# A nanobody against an AbiEii toxin from Mesorhizobium

The starting design is a 118-residue nanobody that sits against a patch of helices and loops on its target, the nucleotidyl transferase AbiEii toxin of a type IV toxin-antitoxin system from Mesorhizobium. Every structure here is predicted, and every verdict on binding is drawn from those predictions, with nothing measured.

Target sequence: MTTIEATRTFWDKVVVAHGLRRWYERRGELRQEGQRVSRHYYDLHCLLGSETGKAALGDLDLGADCVRHARMFFDRPDYDLASAVPGSFAIAPAPKMVDALTRDYANTAAMIFGTPPSFDDILESARQIEQDINTHS

Starting design: EVQLVESGGGLVQPGGSLTLSCAASGSDFSKLAFAWYRQAPGKKRELVAGINTKDRTLYMDSVKGRFTISRDNAKNSVYLQMNSLRAEDTAVYYCAAGDPDSLEWVYWGQGTLVTVSS

Predicted starting complex, target first:
């Protein structure tokens, strides 16, 4: 059983969301559609609601370190990780991605115990994260 | 599905050496990136060293020159050679693996304890 701190997990998921958004912009398709790719946005929503995730959001040095590691280990040009910097993070799905992610979310929601959050709430969390990271002063 | 099993942890004196091993089973080993992470009591889990699918390596500054990560595709194994060990290297060491397509460390071992104590 691995243990991973929620602060690092938060930024790892931010990098995933950025990569998925840039992939869509380049390829016109949602990476891993139908394979619960929306889970990454669900995870960000849940982490943002935690004390650890809120603390992680303000730690831009940790974010830069997570991006540096992703560029070393997960280097795909279509993810455009070079643009994963404050001011140009692209976390919220593009409008055209939303329909595909909403369809995928039915699969993710089926795996959640209890009442799953609405996908609109999940999208709002992604928008908030993007705004906070890109306009941090 | 990839499973990772670490071994080689133990008690060692300061200045000593230890080799950690991570045996991987399941998916195509050569297509995975690997890393060693560690977590000391009361501290955040941190990257120690990583090796990508093209054998390029990365080390945290405090272990550069003392630790060496390597991989052996024939044995489906990743190694961490730890030399000149210090008390601050005491931690549980975890092997992690990820497919570059997933943008995340998906697979984790259960950890092996390294104690550096005089």
């Amino acid at each position: 059983m691995t243990t991973i701190e929620a602060t690092r997990t938060f930024w790892d998921k931010v990098v995933v969301a950025h990569g998925l958004r840039r992939w869509y912009e380049r390829r016109g398709e949602l990476r891993q559609e139908g394979q619960r790719v929306s889970r990454h946005y669900y995870d960000l929503h849940c982490l943002l609601g935690s004390e650890t995730g809120k603390a992680a959001l303000g730690d831009l040095d940790l974010g830069a370190d997570c991006v540096r590691h992703a560029r070393m280990f997960f280097d795909r040009p279509d993810y455009d990780l070079a643009s994963a910097v404050p001011g140009s993070f692209a976390i919220a799905p593009a409008p055209k991605m939303v329909d595909a992610l909403t369809r995928d979310y039915a699969n993710t929601a089926a795996m959640i115990f209890g009442t799953p959050p609405s996908f609109d709430d999940i999208l709002e969390s992604a928008r908030q994260i993007e705004q906070d990271i890109n306009t941090h002063s | 599905e990839v499973q990772l099993v670490e071994s080689g942890g133990g008690l060692v004196q300061p200045g000593g050496s230890l080799t950690l091993s991570c045996a991987a089973s399941g998916s195509d080993f050569s297509k995975l990136a690997f890393a060693w992470y560690r977590q000391a009591p009361g501290k955040k889990r941190e990257l120690v060293a990583g090796i990508n699918t093209k054998d390029r390596t990365l080390y945290m500054d405090s272990v550069k020159g003392r630790f060496t990560i390597s991989r052996d595709n024939a044995k489906n194994s990743v190694y961490l050679q730890m030399n000149s060990l210090r008390a601050e290297d005491t931690a549980v060491y975890y092997c992690a693996a990820g497919d570059p397509d997933s943008l995340e460390w998906v697979y984790w071992g259960q950890g092996t304890l390294v104690t550096v104590s005089s």

Numbering runs sequentially along each chain and follows no antibody scheme. The binder's A33 in CDR1 rests on target F73, L58 in CDR2 covers target M72 and F73, and framework L47 leans on target H69. CDR3 supplies the rest. Its W105 lies against target F73 and F74, P100 meets target F74, and L103 sits among target V16, G19, Y79 and L81. Binder D101 forms salt bridges with target R31 and R76 and a backbone hydrogen bond to target Y79, while binder E104 pairs with target K13 and R39.

## Around the target's M72, F73 and F74

The first trial, R56G in CDR2, comes out ahead in the prediction. The arginine only grazes target M72, and so does the glycine. The differences lie elsewhere: binder N52 settles against M72, while binder L47 leaves target H69 and binder E104 loses its salt bridge to target K13. Removing a long side chain, or allowing a more flexible backbone, may help CDR2 seat itself. R56G is carried forward in the running best.

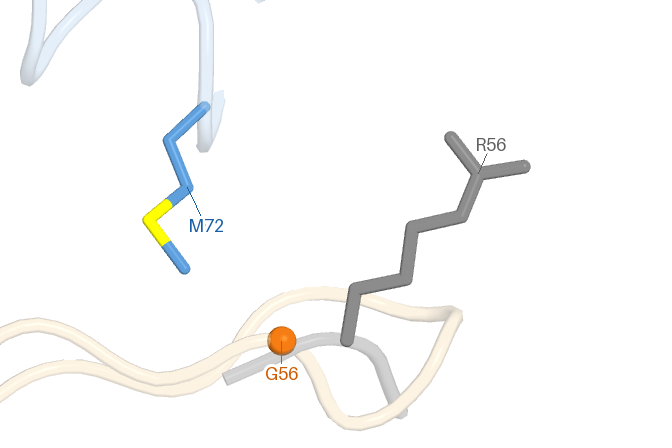
R56G beside target M72, with the old side chain in gray, the new one in orange and target residues in blue. The close-ups each come from a single predicted structure, whose polar contacts are dashed; the text follows the consensus of the predictions, so the two can differ.

W105I, in CDR3, comes out behind the running best and is dropped. The tryptophan spans target F73 and F74, whereas isoleucine just brushes F74. The pose shifts, bringing binder L103 onto target F74 and binder E104 onto target H40, but taking binder N52 off target M72 and binder L58 off target H69. A compact aliphatic group probably cannot replace the broad face that an indole offers to phenylalanine rings.

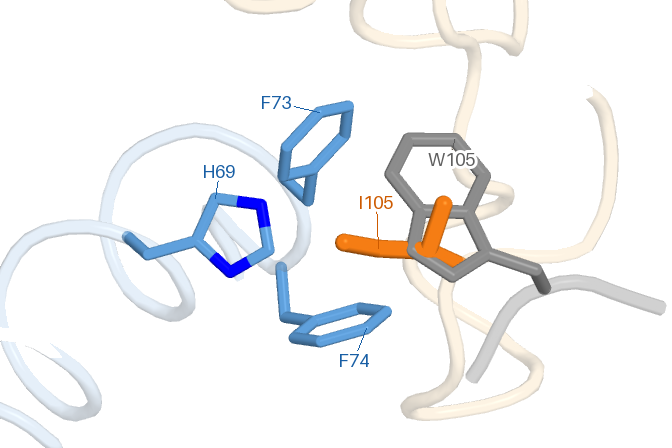
W105I, shown with target H69, F73 and F74.

With G50R, in CDR2, the design falls far behind in the prediction. The glycine makes only glancing contact with target F73, and the arginine variant cannot be placed reliably on the target. There are no new contacts to read, though a long, charged side chain is plausibly hard to accommodate beside that ring.

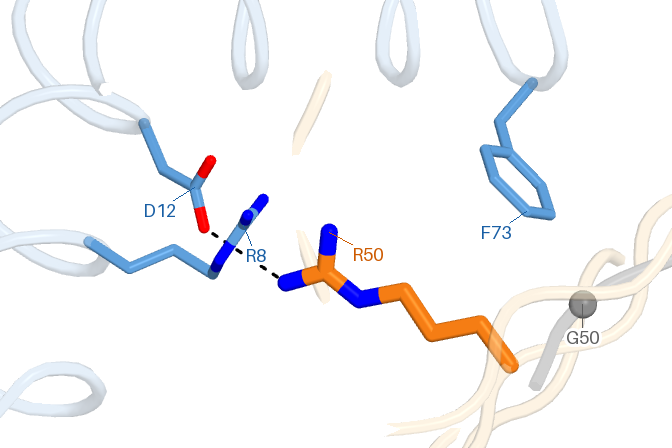
G50R, shown with target R8, D12 and F73.

G50L also comes out far behind. Leucine would ordinarily suit a phenylalanine neighbour, yet the glycine's light touch on target F73 gives way to a complex with no dependable arrangement. Since leucine is neutral, charge alone is unlikely to be the trouble.

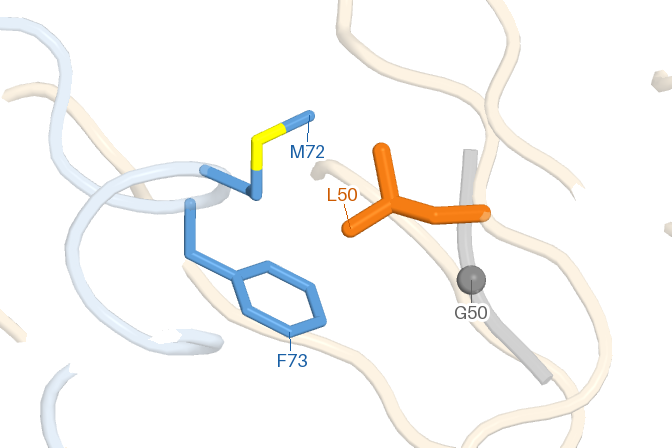
G50L near target M72 and F73.

The next trial, G50A, lands far behind as well. Adding just a methyl group near target F73 leaves the binder's placement uncertain. The glycine's faint contact may therefore mark a close approach that any side chain would disturb, or the binder may need a backbone shape that favors glycine. The running best keeps G50.

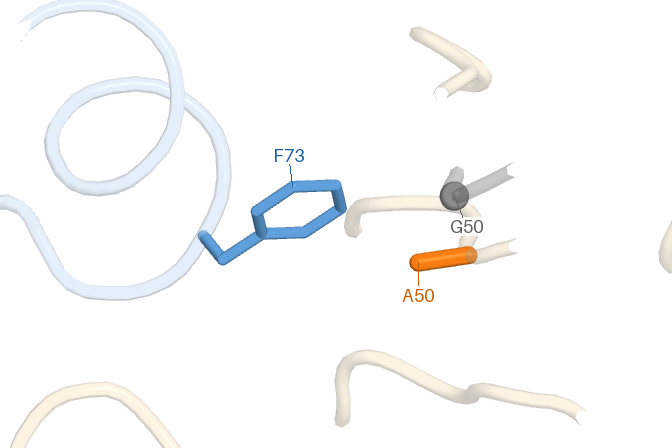
G50A next to target F73.

## CDR3 and the target's N-terminal helix

E104M comes out ahead in the prediction. The glutamate's salt bridge to target R39 disappears, and methionine only skims target K13, H40 and F74. Nearby, binder P100 gains a backbone hydrogen bond to target Y79 and binder D101 presses against target R31, although binder L58 loses target H69. A salt bridge has to repay the cost of stripping water from its charges, so a flexible, neutral residue may be cheaper here and let the loop settle better. The running best is now R56G+E104M.

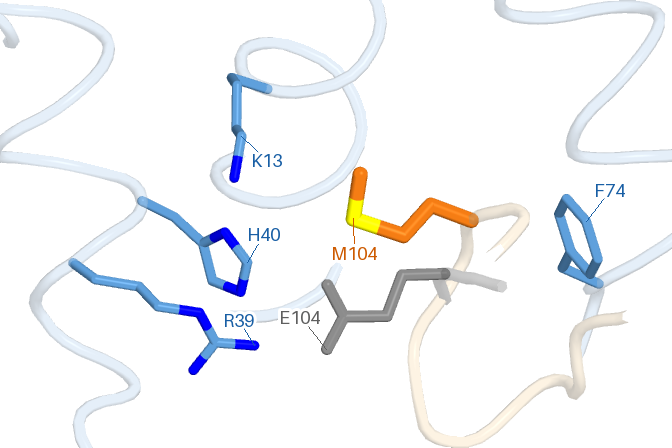
E104M among target K13, R39, H40 and F74.

L103I comes out about level with the running best. Leucine contacts target V16, F74 and Y79, and isoleucine keeps V16 and Y79 without F74. Binder M104 closes on target K13 and V16 and binder L47 regains target H69, but binder N52 slips from target M72. These changes appear to cancel, and the substitution is not carried forward.

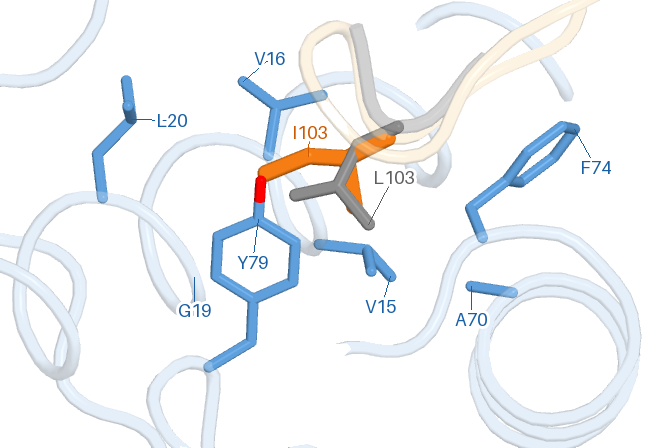
L103I with target V15, V16, G19, L20, A70, F74 and Y79.

## The aromatic patch and its helical neighbours

Tried on the running best that now carries M104, G50R again comes out far behind in the prediction. Where glycine lightly meets target F73, arginine yields no trustworthy complex. The change in CDR3 evidently does not make this part of CDR2 more tolerant.

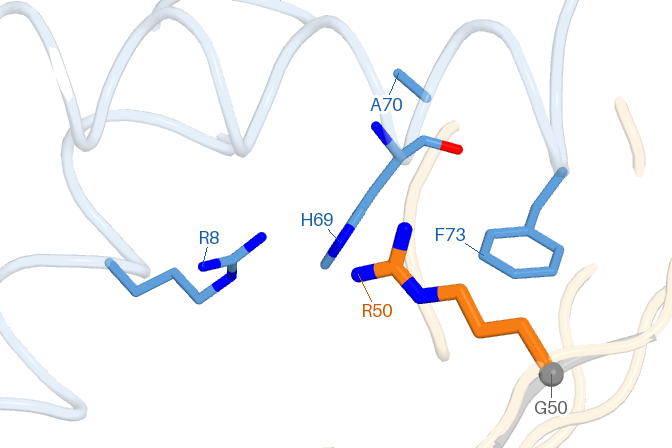
G50R laid onto the earlier design's pose, with target R8, H69, A70 and F73.

G50W puts the design far behind too. This time there is a pose to inspect: the tryptophan lies against target F73 and hydrogen-bonds to its backbone, much more than glycine does. However, the binder shifts. Its L47 reaches target F73 and its L103 reaches target V15 and A70, while its A33 loses F73 and its N52 loses both packing and a hydrogen bond to the backbone at target M72. The new contacts seem to come at the price of a better overall seating, and glycine stays.

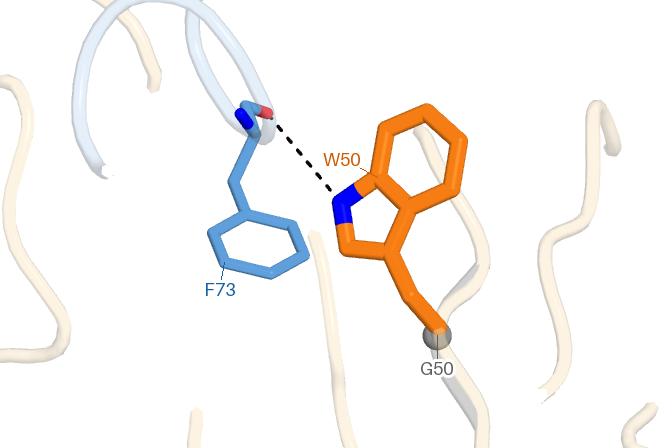
G50W and target F73, with the old binder laid onto the new pose.

Back in CDR3, L103M comes out ahead in the prediction. Methionine retains the leucine's contacts with target V16 and Y79 and exchanges target F74 for V15, while binder M104 gains target K13 and V16. An unbranched chain may follow this hydrophobic surface more easily. Isoleucine brings the same gains at M104, so those alone are unlikely to explain the result, but with methionine nothing is lost elsewhere. The running best becomes R56G+L103M+E104M.

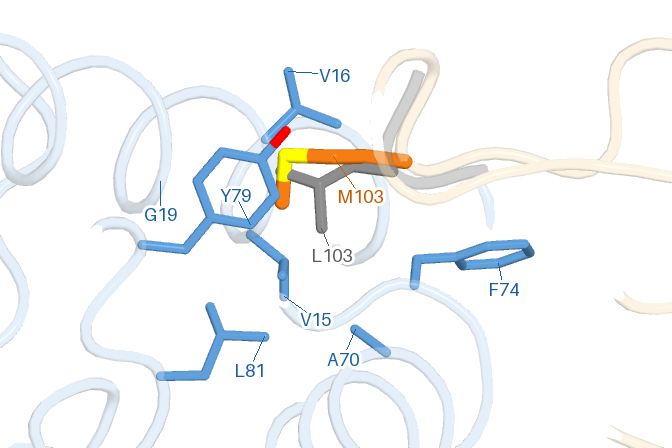
L103M with target V15, V16, G19, A70, F74, Y79 and L81.

G50Y trails this new running best by a wide margin. With tyrosine replacing the glycine that skirts target F73, the prediction finds no convincing way to dock the binder. Whatever ring stacking might offer is presumably outweighed by the added bulk.

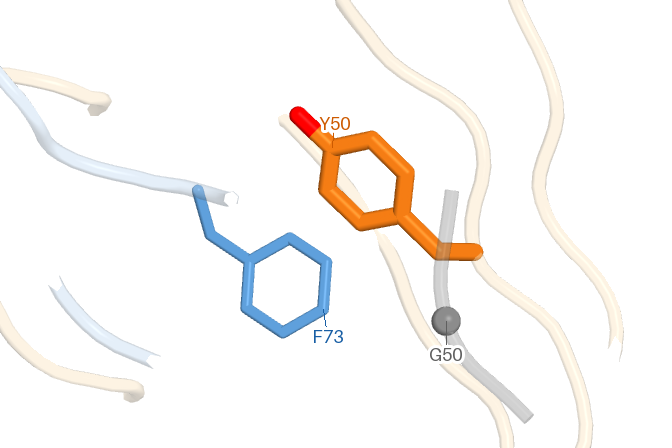
G50Y beside target F73.

For G50V, the prediction is likewise far behind, and the running best is unchanged. The glycine's slight contact with target F73 is again replaced by an unreliable placement. Valine is much smaller than tyrosine but branches right next to the backbone, where room seems to be scarce.

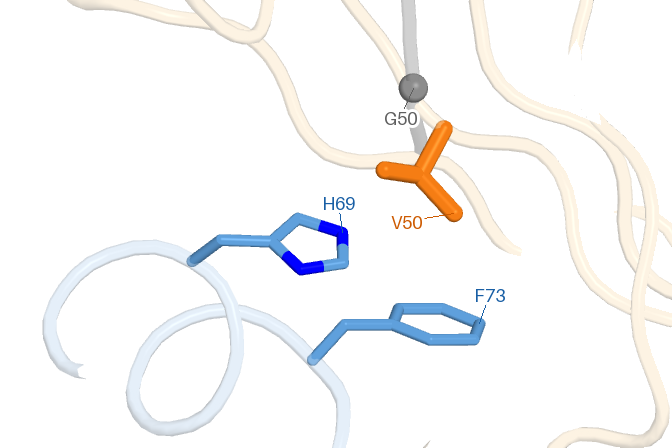
G50V, shown with target H69 and F73.

## The binder's rim around target F73 and F74

D99S, in CDR3, moves the design ahead in the prediction. Aspartate only grazes target F74, and serine is similarly peripheral to target F73 and F74. Binder M103 loses target V15 and binder M104 loses target V16, so the contacts do not explain the gain. One possibility is that a small neutral group is easier than a carboxylate to hold beside aromatic rings. D99S joins the running best.

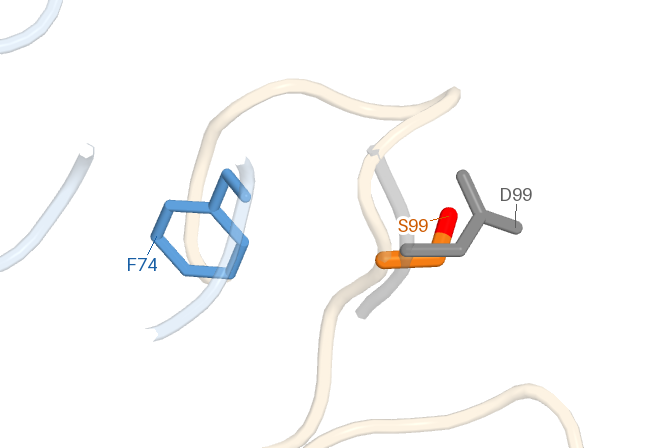
D99S next to target F74.

G50M comes out far behind and is set aside. In place of the glycine's marginal contact with target F73, there is no well-defined complex. That even a pliable, unbranched side chain fares this way supports the idea that the position needs glycine itself.

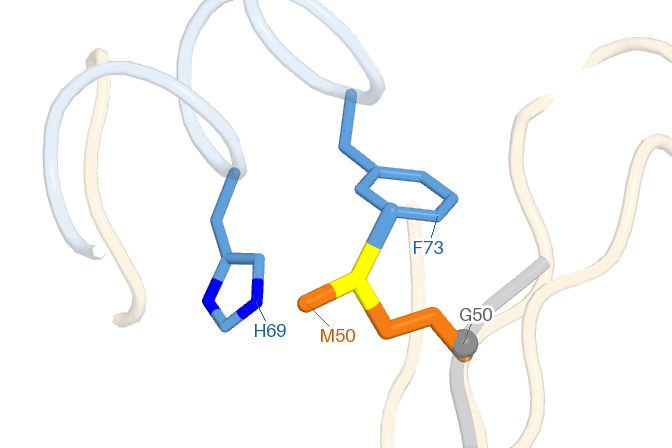
G50M near target H69 and F73.

In CDR1, A33I ends up roughly even with the running best. Alanine rests on target F73, and isoleucine extends to target F74 as well. The pose shifts: binder Y37 contacts and hydrogen-bonds to target H69, and binder L47 meets F73. In exchange, binder N52 loses F73 and its hydrogen bond to the backbone of target M72, and binder P100 leaves F74. The extra bulk appears to trade one set of contacts for a comparable one, so A33 stays.

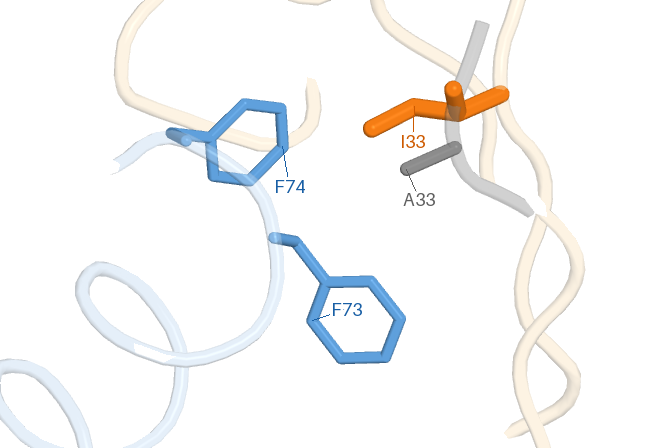
A33I with target F73 and F74.

W105S comes out far behind in the prediction. Serine scarcely reaches target F74, giving up the tryptophan's cover of both that ring and target F73. In the shifted pose, binder A35 finds F73 and binder Y37 finds target H69, but binder N52 loses its hold on F73 and the backbone of target M72, and binder M104 parts from target K13. The setback is larger than with isoleucine, though on a different background, which fits a need for a large hydrophobic surface here.

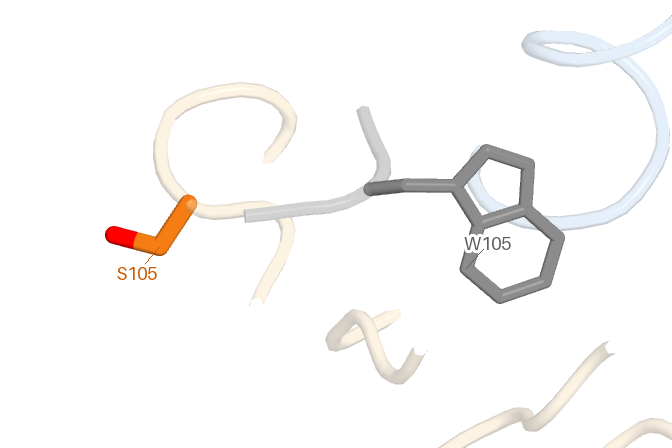
W105S with the old binder laid onto the new pose, and no target residue close enough to be drawn.

## The interface as a whole

The best design overall is R56G+D99S+L103M+E104M. It comes out far ahead of the start in the prediction, and its interface is modelled with confidence.

Final design: EVQLVESGGGLVQPGGSLTLSCAASGSDFSKLAFAWYRQAPGKKRELVAGINTKDGTLYMDSVKGRFTISRDNAKNSVYLQMNSLRAEDTAVYYCAAGSPDSMMWVYWGQGTLVTVSS

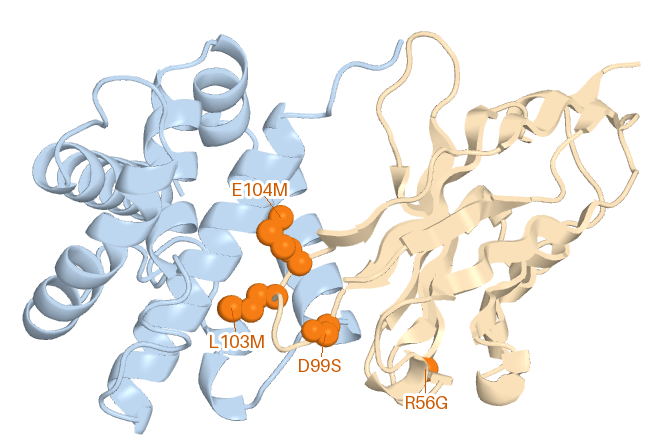
The whole final complex, with the target in pale blue, the binder in pale orange and the side chains that differ from the start as orange spheres.

The predictions favor a binder that fits closely around target F73 and F74. Binder W105 covers both rings, with A33 and N52 against F73 and P100 against F74. Alongside them, binder N52 hydrogen-bonds to the backbone of target M72, binder L58 contacts that methionine, and binder L47 meets target H69. The polar anchors are binder D101, paired with target R31 and R76, and the backbone hydrogen bond from binder P100 to target Y79, although no trial tests those positions.

Elsewhere in the binder, the predictions prefer methionine at 103, where it lies among target V16, G19, L20 and Y79, and methionine at 104, against target K13. Serine at 99 and glycine at 56 fare better than the charged residues they replace, and position 33 accepts alanine or isoleucine. For predicted binding, the things to avoid are trading the large aromatic at 105 for a smaller side chain and replacing the glycine at 50, where every substitution tried, from alanine to tryptophan, comes out far behind.